# Tuning a minibinder against a DjlA domain protein

The target is a co-chaperone DjlA N-terminal domain-containing protein from Rhodospirillales, possibly just one domain of it: MLNRIRSLFTAGDDDAEPGEDALQAAAAALMVEAARTDDSISEAERDRILAVARRHFGLSEEEAQDLLSAAVFDTEDVSPYHRYVSVILERCPPGQRLWIIEMLWEVAYADGVLNDLEASLLRRIGGLLHISDVDRGAARKRVLARLGLPDDAGLPV

The starting design is a helical minibinder of 70 residues: SMEDLFMVYFNLRSRQYLRAKARGNKRRMKRLIRLLKKAIKKYAKSIKDKERGKEVEKEFLERVKELMNQ

Backbone model:
Amino acid sequence: MLNRIRSLFTAGDDDAEPGEDALQAAAAALMVEAARTDDSISEAERDRILAVARRHFGLSEEEAQDLLSAAVFDTEDVSPYHRYVSVILERCPPGQRLWIIEMLWEVAYADGVLNDLEASLLRRIGGLLHISDVDRGAARKRVLARLGLPDDAGLPV
Amino acid sequence: SMEDLFMVYFNLRSRQYLRAKARGNKRRMKRLIRLLKKAIKKYAKSIKDKERGKEVEKEFLERVKELMNQ
Repeated sequence: MLNRIRSLFTAGDDDAEPGEDALQAAAAALMVEAARTDDSISEAERDRILAVARRHFGLSEEEAQDLLSAAVFDTEDVSPYHRYVSVILERCPPGQRLWIIEMLWEVAYADGVLNDLEASLLRRIGGLLHISDVDRGAARKRVLARLGLPDDAGLPV
Repeated sequence: SMEDLFMVYFNLRSRQYLRAKARGNKRRMKRLIRLLKKAIKKYAKSIKDKERGKEVEKEFLERVKELMNQ
């Protein structure tokens, strides 16, 4: 599973250093957008993004911190997430985009709950990436199991 | 703050540039300079005082020039 995501990045930009790949940058930006609330990211969400980046991209702690810092700066102003979706569509084969959605689910569930804005964003991103509702739902269930959350963890009360 | 976020970003891209230069990777050097210039403009535009923003932009563009001459 994680090796498939890493192989996507090696097939992209051969000259890129770890944490500099355009696909990694786009995914990190989407994770920041999924986590952002009132122009900020909680400490728990920051730690989750770092953990996701290290596991899925095979980055060192320093490389993951650099990737996150760049993503936070890149998304600081009004930033339409469609630019980052376009990079994923260009670089990530259709059958492998599910791993991007799983990273976003992991970040969105950082606090054990999902708010309405995050749920709406993930549904819209899934649609833009041409991921079926069935596949998106299956990805969510895999993430909930990985995080030790109940299968019916949903929108916040 | 935007200043803190920008400074971290600027220092990061500067380190990446010097590494690319040490490896002779001219394509990556060019890309990193483009990223630095874009970030400088973004940061300068975020500064409410337009005259200070212009001064900051000029200062950091000069730092990029110095970086390229190292």

The site combines a helical stretch of the target, including D66, A70, V72 and F73, with acidic loops carrying D13, D15, E17, E20, E76 and D77. The binder meets it with helices 1 and 2. All structures and binding effects described here come from computation, not from experiment.

Each variant adds mutations to the baseline, meaning the best binder so far.

## 1. F6R+L35M

What is the binding outcome of F6R+L35M? Predicted binding is much worse. In the baseline, F6 on binder helix 1 packs against target F73, while L35 on helix 2 has no lasting contact. The variant cannot be placed reliably on the target, so neither mutation can be singled out, and the starting design stays.

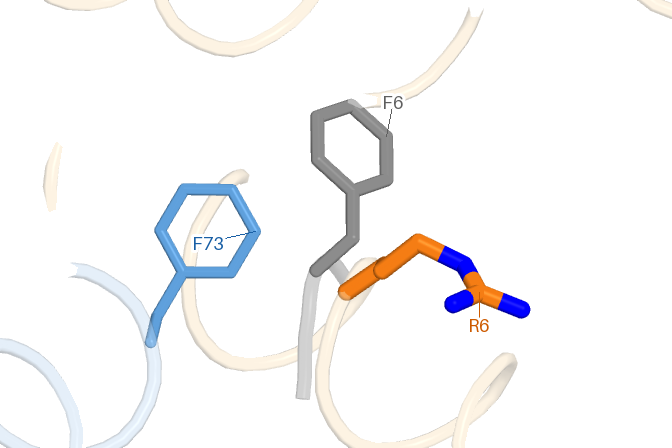
F6R beside target F73, overlaid on the baseline pose, with the old side chain gray, the new one orange and the target residue blue. Dashes in these pictures mark polar contacts in a single prediction; the text follows the consensus of the predictions, so the two can differ.

## 2. L5V+R31Q

How does L5V+R31Q alter recognition of the target? Modelled recognition worsens sharply, leaving no dependable pose. Binder L5, on helix 1, rests against target V72 and E76, and R31, on helix 2, forms a salt bridge with target D13. Valine has less reach and glutamine has no charge, so either could be responsible. Neither is kept.

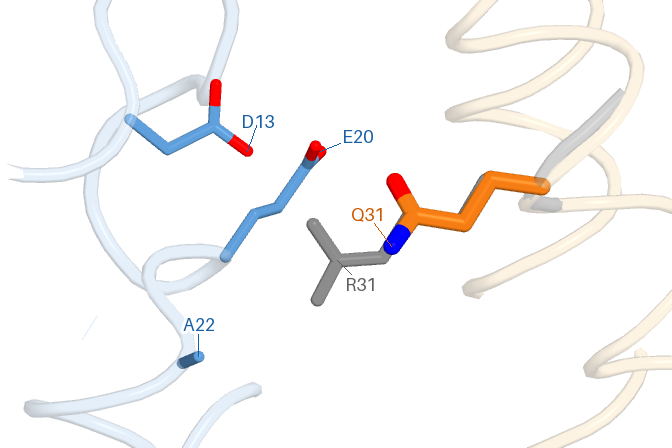
R31Q overlaid on the baseline pose, with target D13, E20 and A22.

## 3. L5M+Q16Y

Is binding impaired by L5M+Q16Y? Yes, severely, according to the prediction. Methionine puts a more flexible chain where binder L5 meets target V72 and E76. Further along helix 1, a bulky ring replaces Q16, which hydrogen-bonds to target E20. No clear arrangement emerges to show which matters, and the baseline stands.

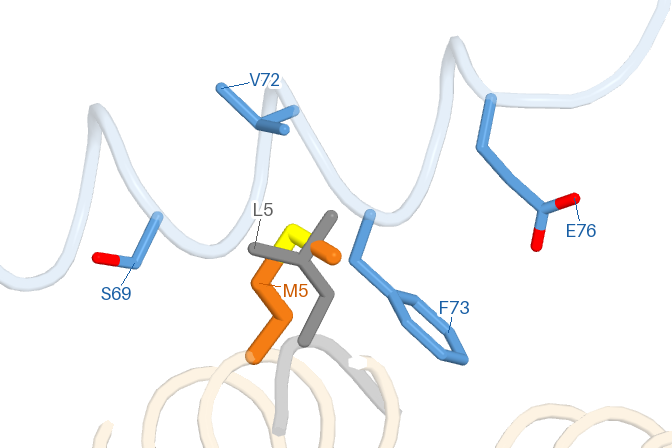
L5M with target S69, V72, F73 and E76.

## 4. M2Q+Y9L

What does M2Q+Y9L do to binding? Computed binding falls steeply, and the pair is dropped. Both positions lie on binder helix 1, where M2 touches target F73 and E76, and Y9 lies against target A70 and F73. Making one polar and removing the other's ring may undo the packing around F73, though the new pose is too uncertain to confirm it.

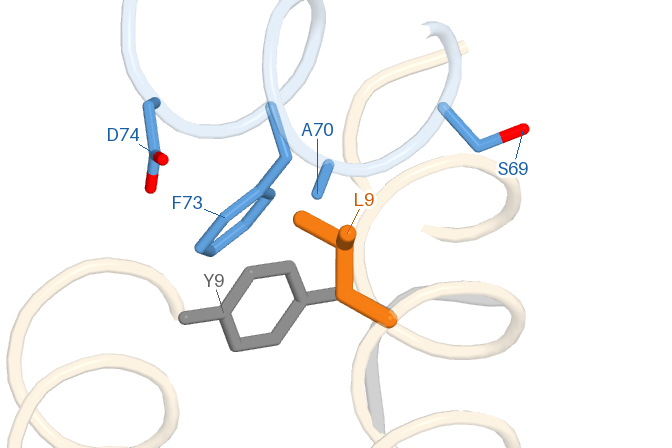
Y9L overlaid on the baseline pose, with target S69, A70, F73 and D74.

## 5. R27K+R34K

How does recognition respond to R27K+R34K? It is predicted to be far poorer. On binder helix 2, R27 leans on target D15 and forms a salt bridge with it, while R34 has no regular partner. Lysine keeps the charge but lacks arginine's broad hydrogen-bonding group. Even so, the contacts hardly explain why such mild swaps leave no convincing complex. The baseline is unchanged.

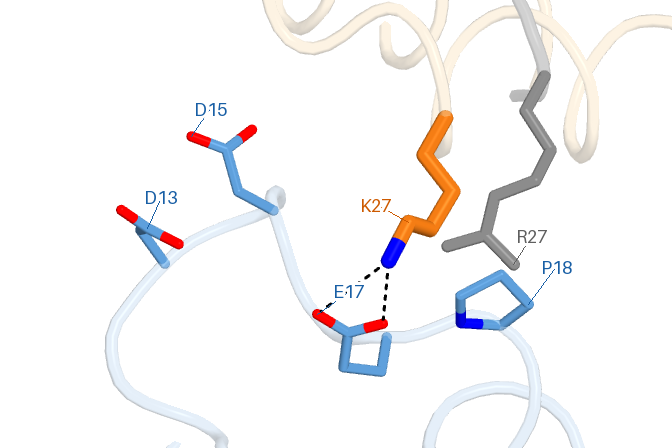
R27K with target D13, D15, E17 and P18.

## 6. R28G+R31F

Does R28G+R31F impair binding? Yes, the predicted loss is large, and the binder finds no settled position. Its helix 2 gives up R28, which touches target E17 and pairs with E20, and R31, which pairs with target D13. Removing positive charge beside this acidic loop is a plausible cause, and glycine may also loosen the helix. Both mutations are discarded.

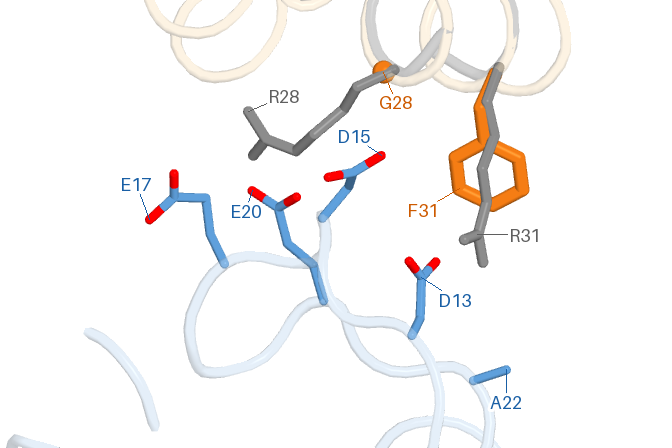
R28G and R31F overlaid on the baseline pose, with target D13, D15, E17 and E20.

## 7. V8R+L35M

What is the effect of V8R+L35M on binding? Predicted binding improves. On binder helix 1, V8 only grazes target S69, whereas R8 forms salt bridges with target E62 and D66 and lies along Q65, D66 and S69. Arginine suits such a patch, with a long stem for packing and a positive tip for the acids. On helix 2, M35 just brushes target D74, where L35 had no steady partner.

The pose shifts too. Binder L5 moves from target V72 and E76 to R46, L68 and S69, and binder M2 leaves target E76. The contacts point toward R8, but the mutations are not tested separately. Both enter the new baseline.

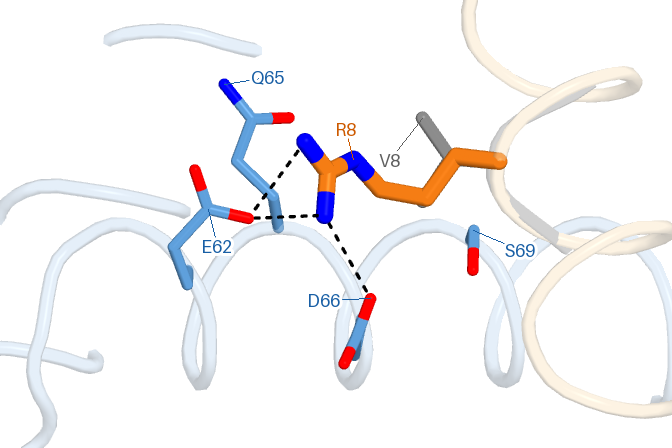
V8R with target E62, Q65, D66 and S69, the old binder overlaid on the new pose.

## 8. D4E+R27K

How does D4E+R27K change recognition? Modelled recognition is about the same, so the baseline stays. In the shifted pose, neither binder position 4 on helix 1 nor 27 on helix 2 holds the target steadily, before or after mutation. That may be why R27K is tolerated here, whereas in variant 5 it replaced an arginine engaged in a salt bridge.

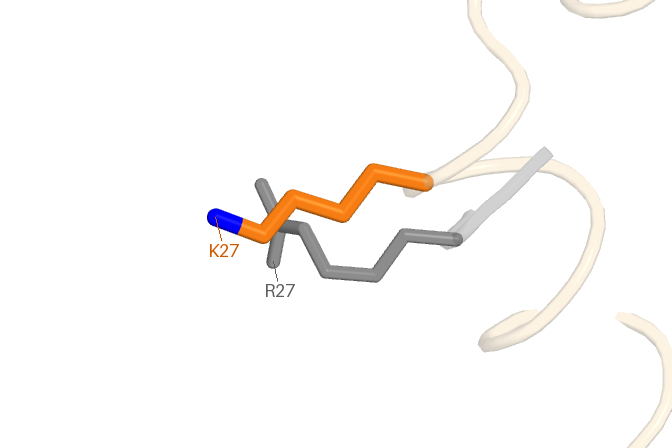
R27K, with no target residue near enough to draw.

## 9. M2Y+A39G

Is binding weakened by M2Y+A39G? No, it is predicted to be roughly preserved. Binder Y2 rests on target F73 as methionine did, while G39 on helix 2 retains little of alanine's contact with that ring. Binder L5 trades target R46 for V72 and F73, and binder Q16 loses its hydrogen bond to target E20. Gains and losses may cancel, and neither mutation is adopted.

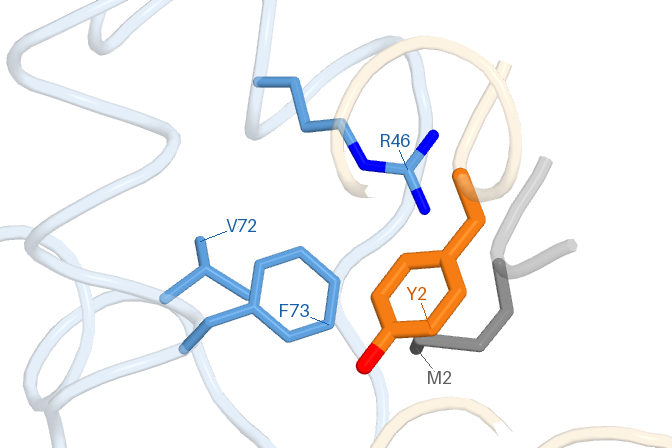
M2Y with target R46, V72 and F73.

## 10. R28F+A39L

How does binding fare with R28F+A39L? It is computed to be far worse, without a trustworthy pose. Phenylalanine cannot replace the salt bridges from binder R28 to target E17 and E20, and leucine may crowd target F73 where binder A39 fitted. This is another poor result without R28, though again a second mutation clouds the cause. The baseline holds.

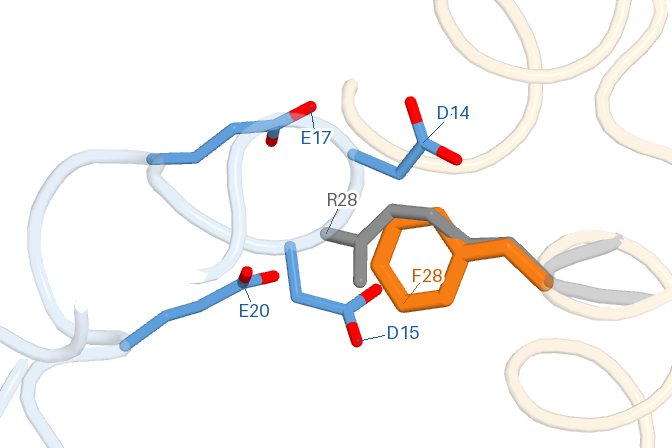
R28F overlaid on the baseline pose, with target D14, D15, E17 and E20.

## 11. R15Y+K42F

What happens to recognition with R15Y+K42F? Predicted recognition worsens. On binder helix 1, R15's salt bridge to target D66 gives way to a faint touch of Y15 on target E17. On helix 2, F42 packs against target D39, F73 and T75 but lacks lysine's hydrogen bonds to the backbone of target V72 and T75. Binder K38 also loses its salt bridge to target E76. The added packing seems not to repay these polar losses, and the pair is left behind.

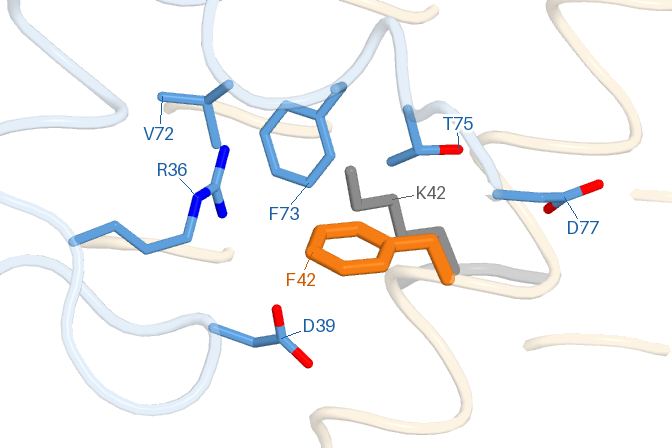
K42F with target D39, V72, F73 and T75.

## 12. F6I+R13Y

Does binding suffer with F6I+R13Y? Yes, it is expected to suffer badly. Binder F6 sits against target F73, and R13, also on helix 1, forms salt bridges with target E20 and D74. Isoleucine may fit the ring poorly, and tyrosine removes a charge that links the target's loop and helix. The variant's placement is too doubtful to separate these ideas, and it is set aside.

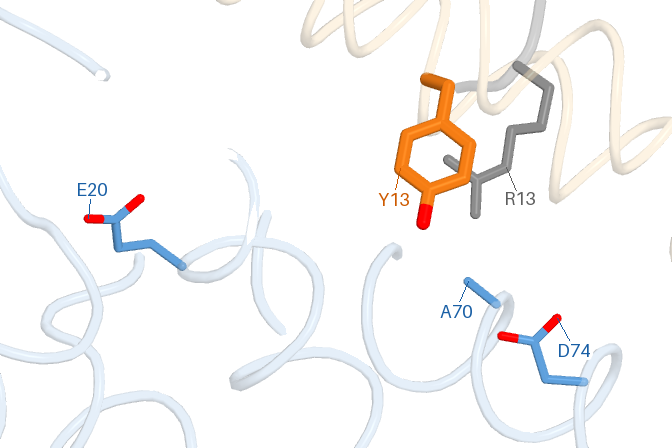
R13Y with target E20, A70 and D74.

## 13. F6R+R15K

What binding outcome follows from F6R+R15K? Modelled binding improves, and both mutations join the baseline. Binder R6 keeps phenylalanine's contact with target F73 and adds a salt bridge to target E76, while K15 gives up R15's bridge to target D66. Binder M2 gains target R46, and binder L5 leaves R46 for target V72 and F73. Binder K38 and A39 lose their contacts with target E76 and F73, respectively.

Arginine plausibly works here by lying against a ring while reaching an acid. Yet F6R was also part of variant 1, so its value seems to depend on the pose or the accompanying mutations.

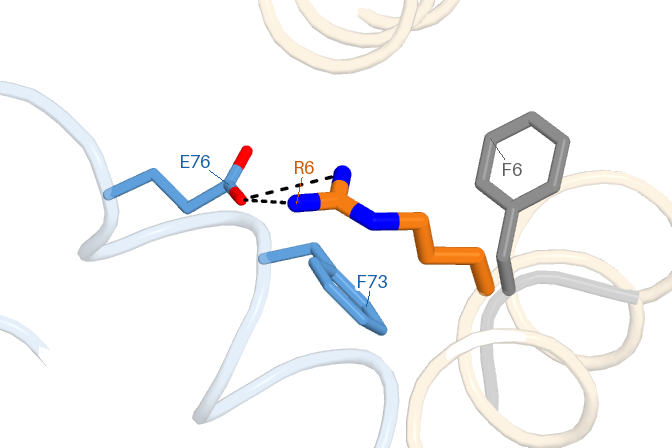
F6R with target F73 and E76.

## 14. M2Y+Y9S

How does M2Y+Y9S affect recognition? Computed recognition deteriorates greatly, and no well-defined complex results. Binder M2 contacts target R46 and F73, while binder Y9 covers target S69, A70 and F73 and hydrogen-bonds to D74. Serine is too short to span that surface. M2Y was tolerated in variant 9, so suspicion falls on Y9S, although the baseline has since changed. Neither is retained.

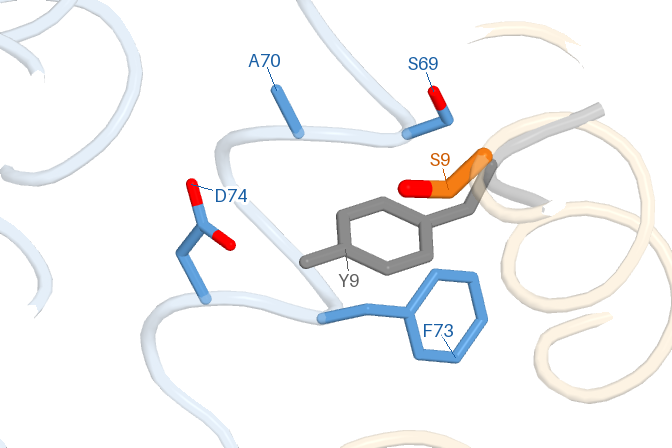
Y9S overlaid on the baseline pose, with target S69, A70, F73 and D74.

## 15. L5M+R19E

Is binding impaired by L5M+R19E? Yes, predicted binding declines. Binder M5 keeps leucine's contacts with target L68, V72 and F73 but loses S69, and binder M2 parts from target R46. On binder helix 1, R19E removes packing and a salt bridge with target E17, placing negative charge near an acidic loop. Poorer fit and repulsion could both contribute, and the baseline remains.

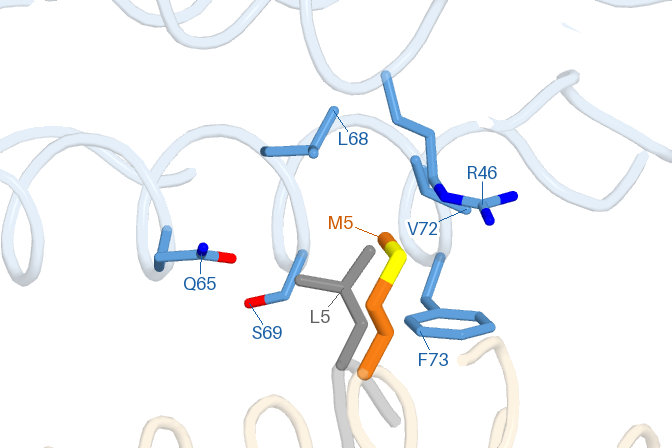
L5M with target R46, L68, S69, V72 and F73.

## 16. R8H+R34W

What does R8H+R34W mean for binding? Binding is modelled as weaker, so the pair is not kept. Binder H8 touches target Q65 and D66 and hydrogen-bonds to D66, but arginine's salt bridges to target E62 and D66 disappear. A new bridge from binder K15 to target E62 apparently fails to compensate. Binder position 34 has no stable contact either way, making the shorter, mostly neutral histidine the likelier cause.

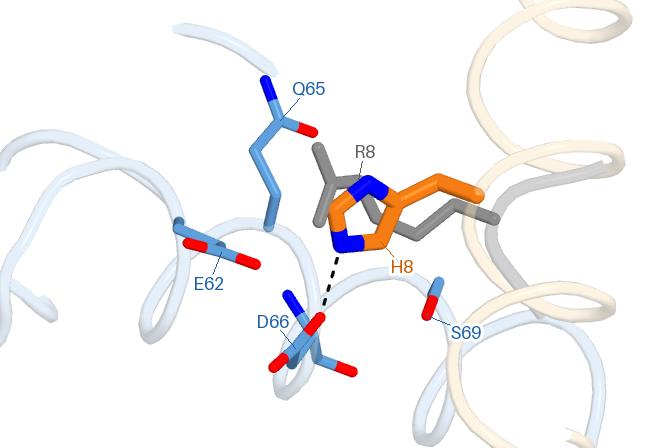
R8H with target E62, Q65, D66 and S69.

## 17. K42I+E59K

How does K42I+E59K alter recognition? Predicted recognition improves, and both mutations are carried forward. Binder I42 lies against target E76 and D77 just as K42 did, and position 59, on binder helix 3, makes no consistent contact before or after. The contacts therefore do not explain the gain. Binder K42 no longer had the backbone hydrogen bonds at stake in variant 11, which may have made it easier to replace.

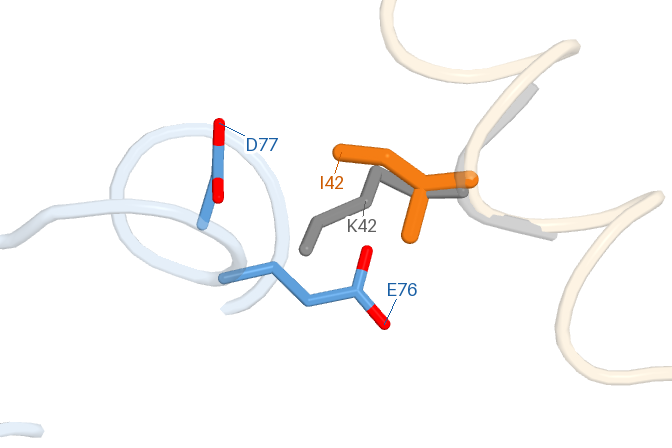
K42I with target E76 and D77.

## The final design

The best design carries F6R+V8R+R15K+L35M+K42I+E59K: SMEDLRMRYFNLRSKQYLRAKARGNKRRMKRLIRMLKKAIKIYAKSIKDKERGKEVEKKFLERVKELMNQ

It is predicted to bind far better than the starting design, and its interface is modelled with confidence.

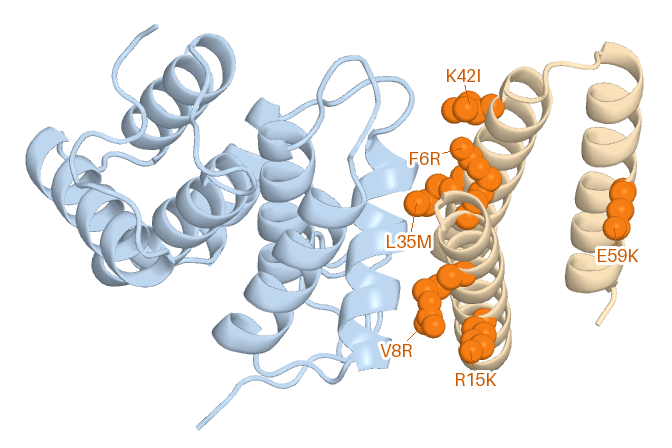
The whole final complex, with the target pale blue, the binder pale orange and side chains that differ from the start as orange spheres.

## What this target wants

The predictions favor a binder that packs around target F73 and reaches the surrounding acids with positive side chains. Binder helix 1 supplies most of the packing. Position 2 suits a large side chain, methionine or apparently tyrosine, against target F73. Leucine is favored at binder position 5, against target L68, S69, V72 and F73, and tyrosine at 9, where it combines packing with a hydrogen bond to target D74. Binder L12 rests on target D66, and binder I42 on target E76 and D77.

Around that core, the models favor arginine. Binder R8 pairs with target E62 and D66, binder R13 with target D74 and, in the final pose, binder R6 with target E76. From binder helix 2, R27 and R28 reach target D14 and E20, respectively.

The predictions argue against shrinking binder Y9, swapping L5 for valine or methionine, removing the charge at 8, 13 or 28, or reversing it at 19. Aromatic replacements for salt-bridging arginines appear only in variants predicted to bind worse. Because every mutation came with a partner, these preferences remain inferences, and they may change when the pose does.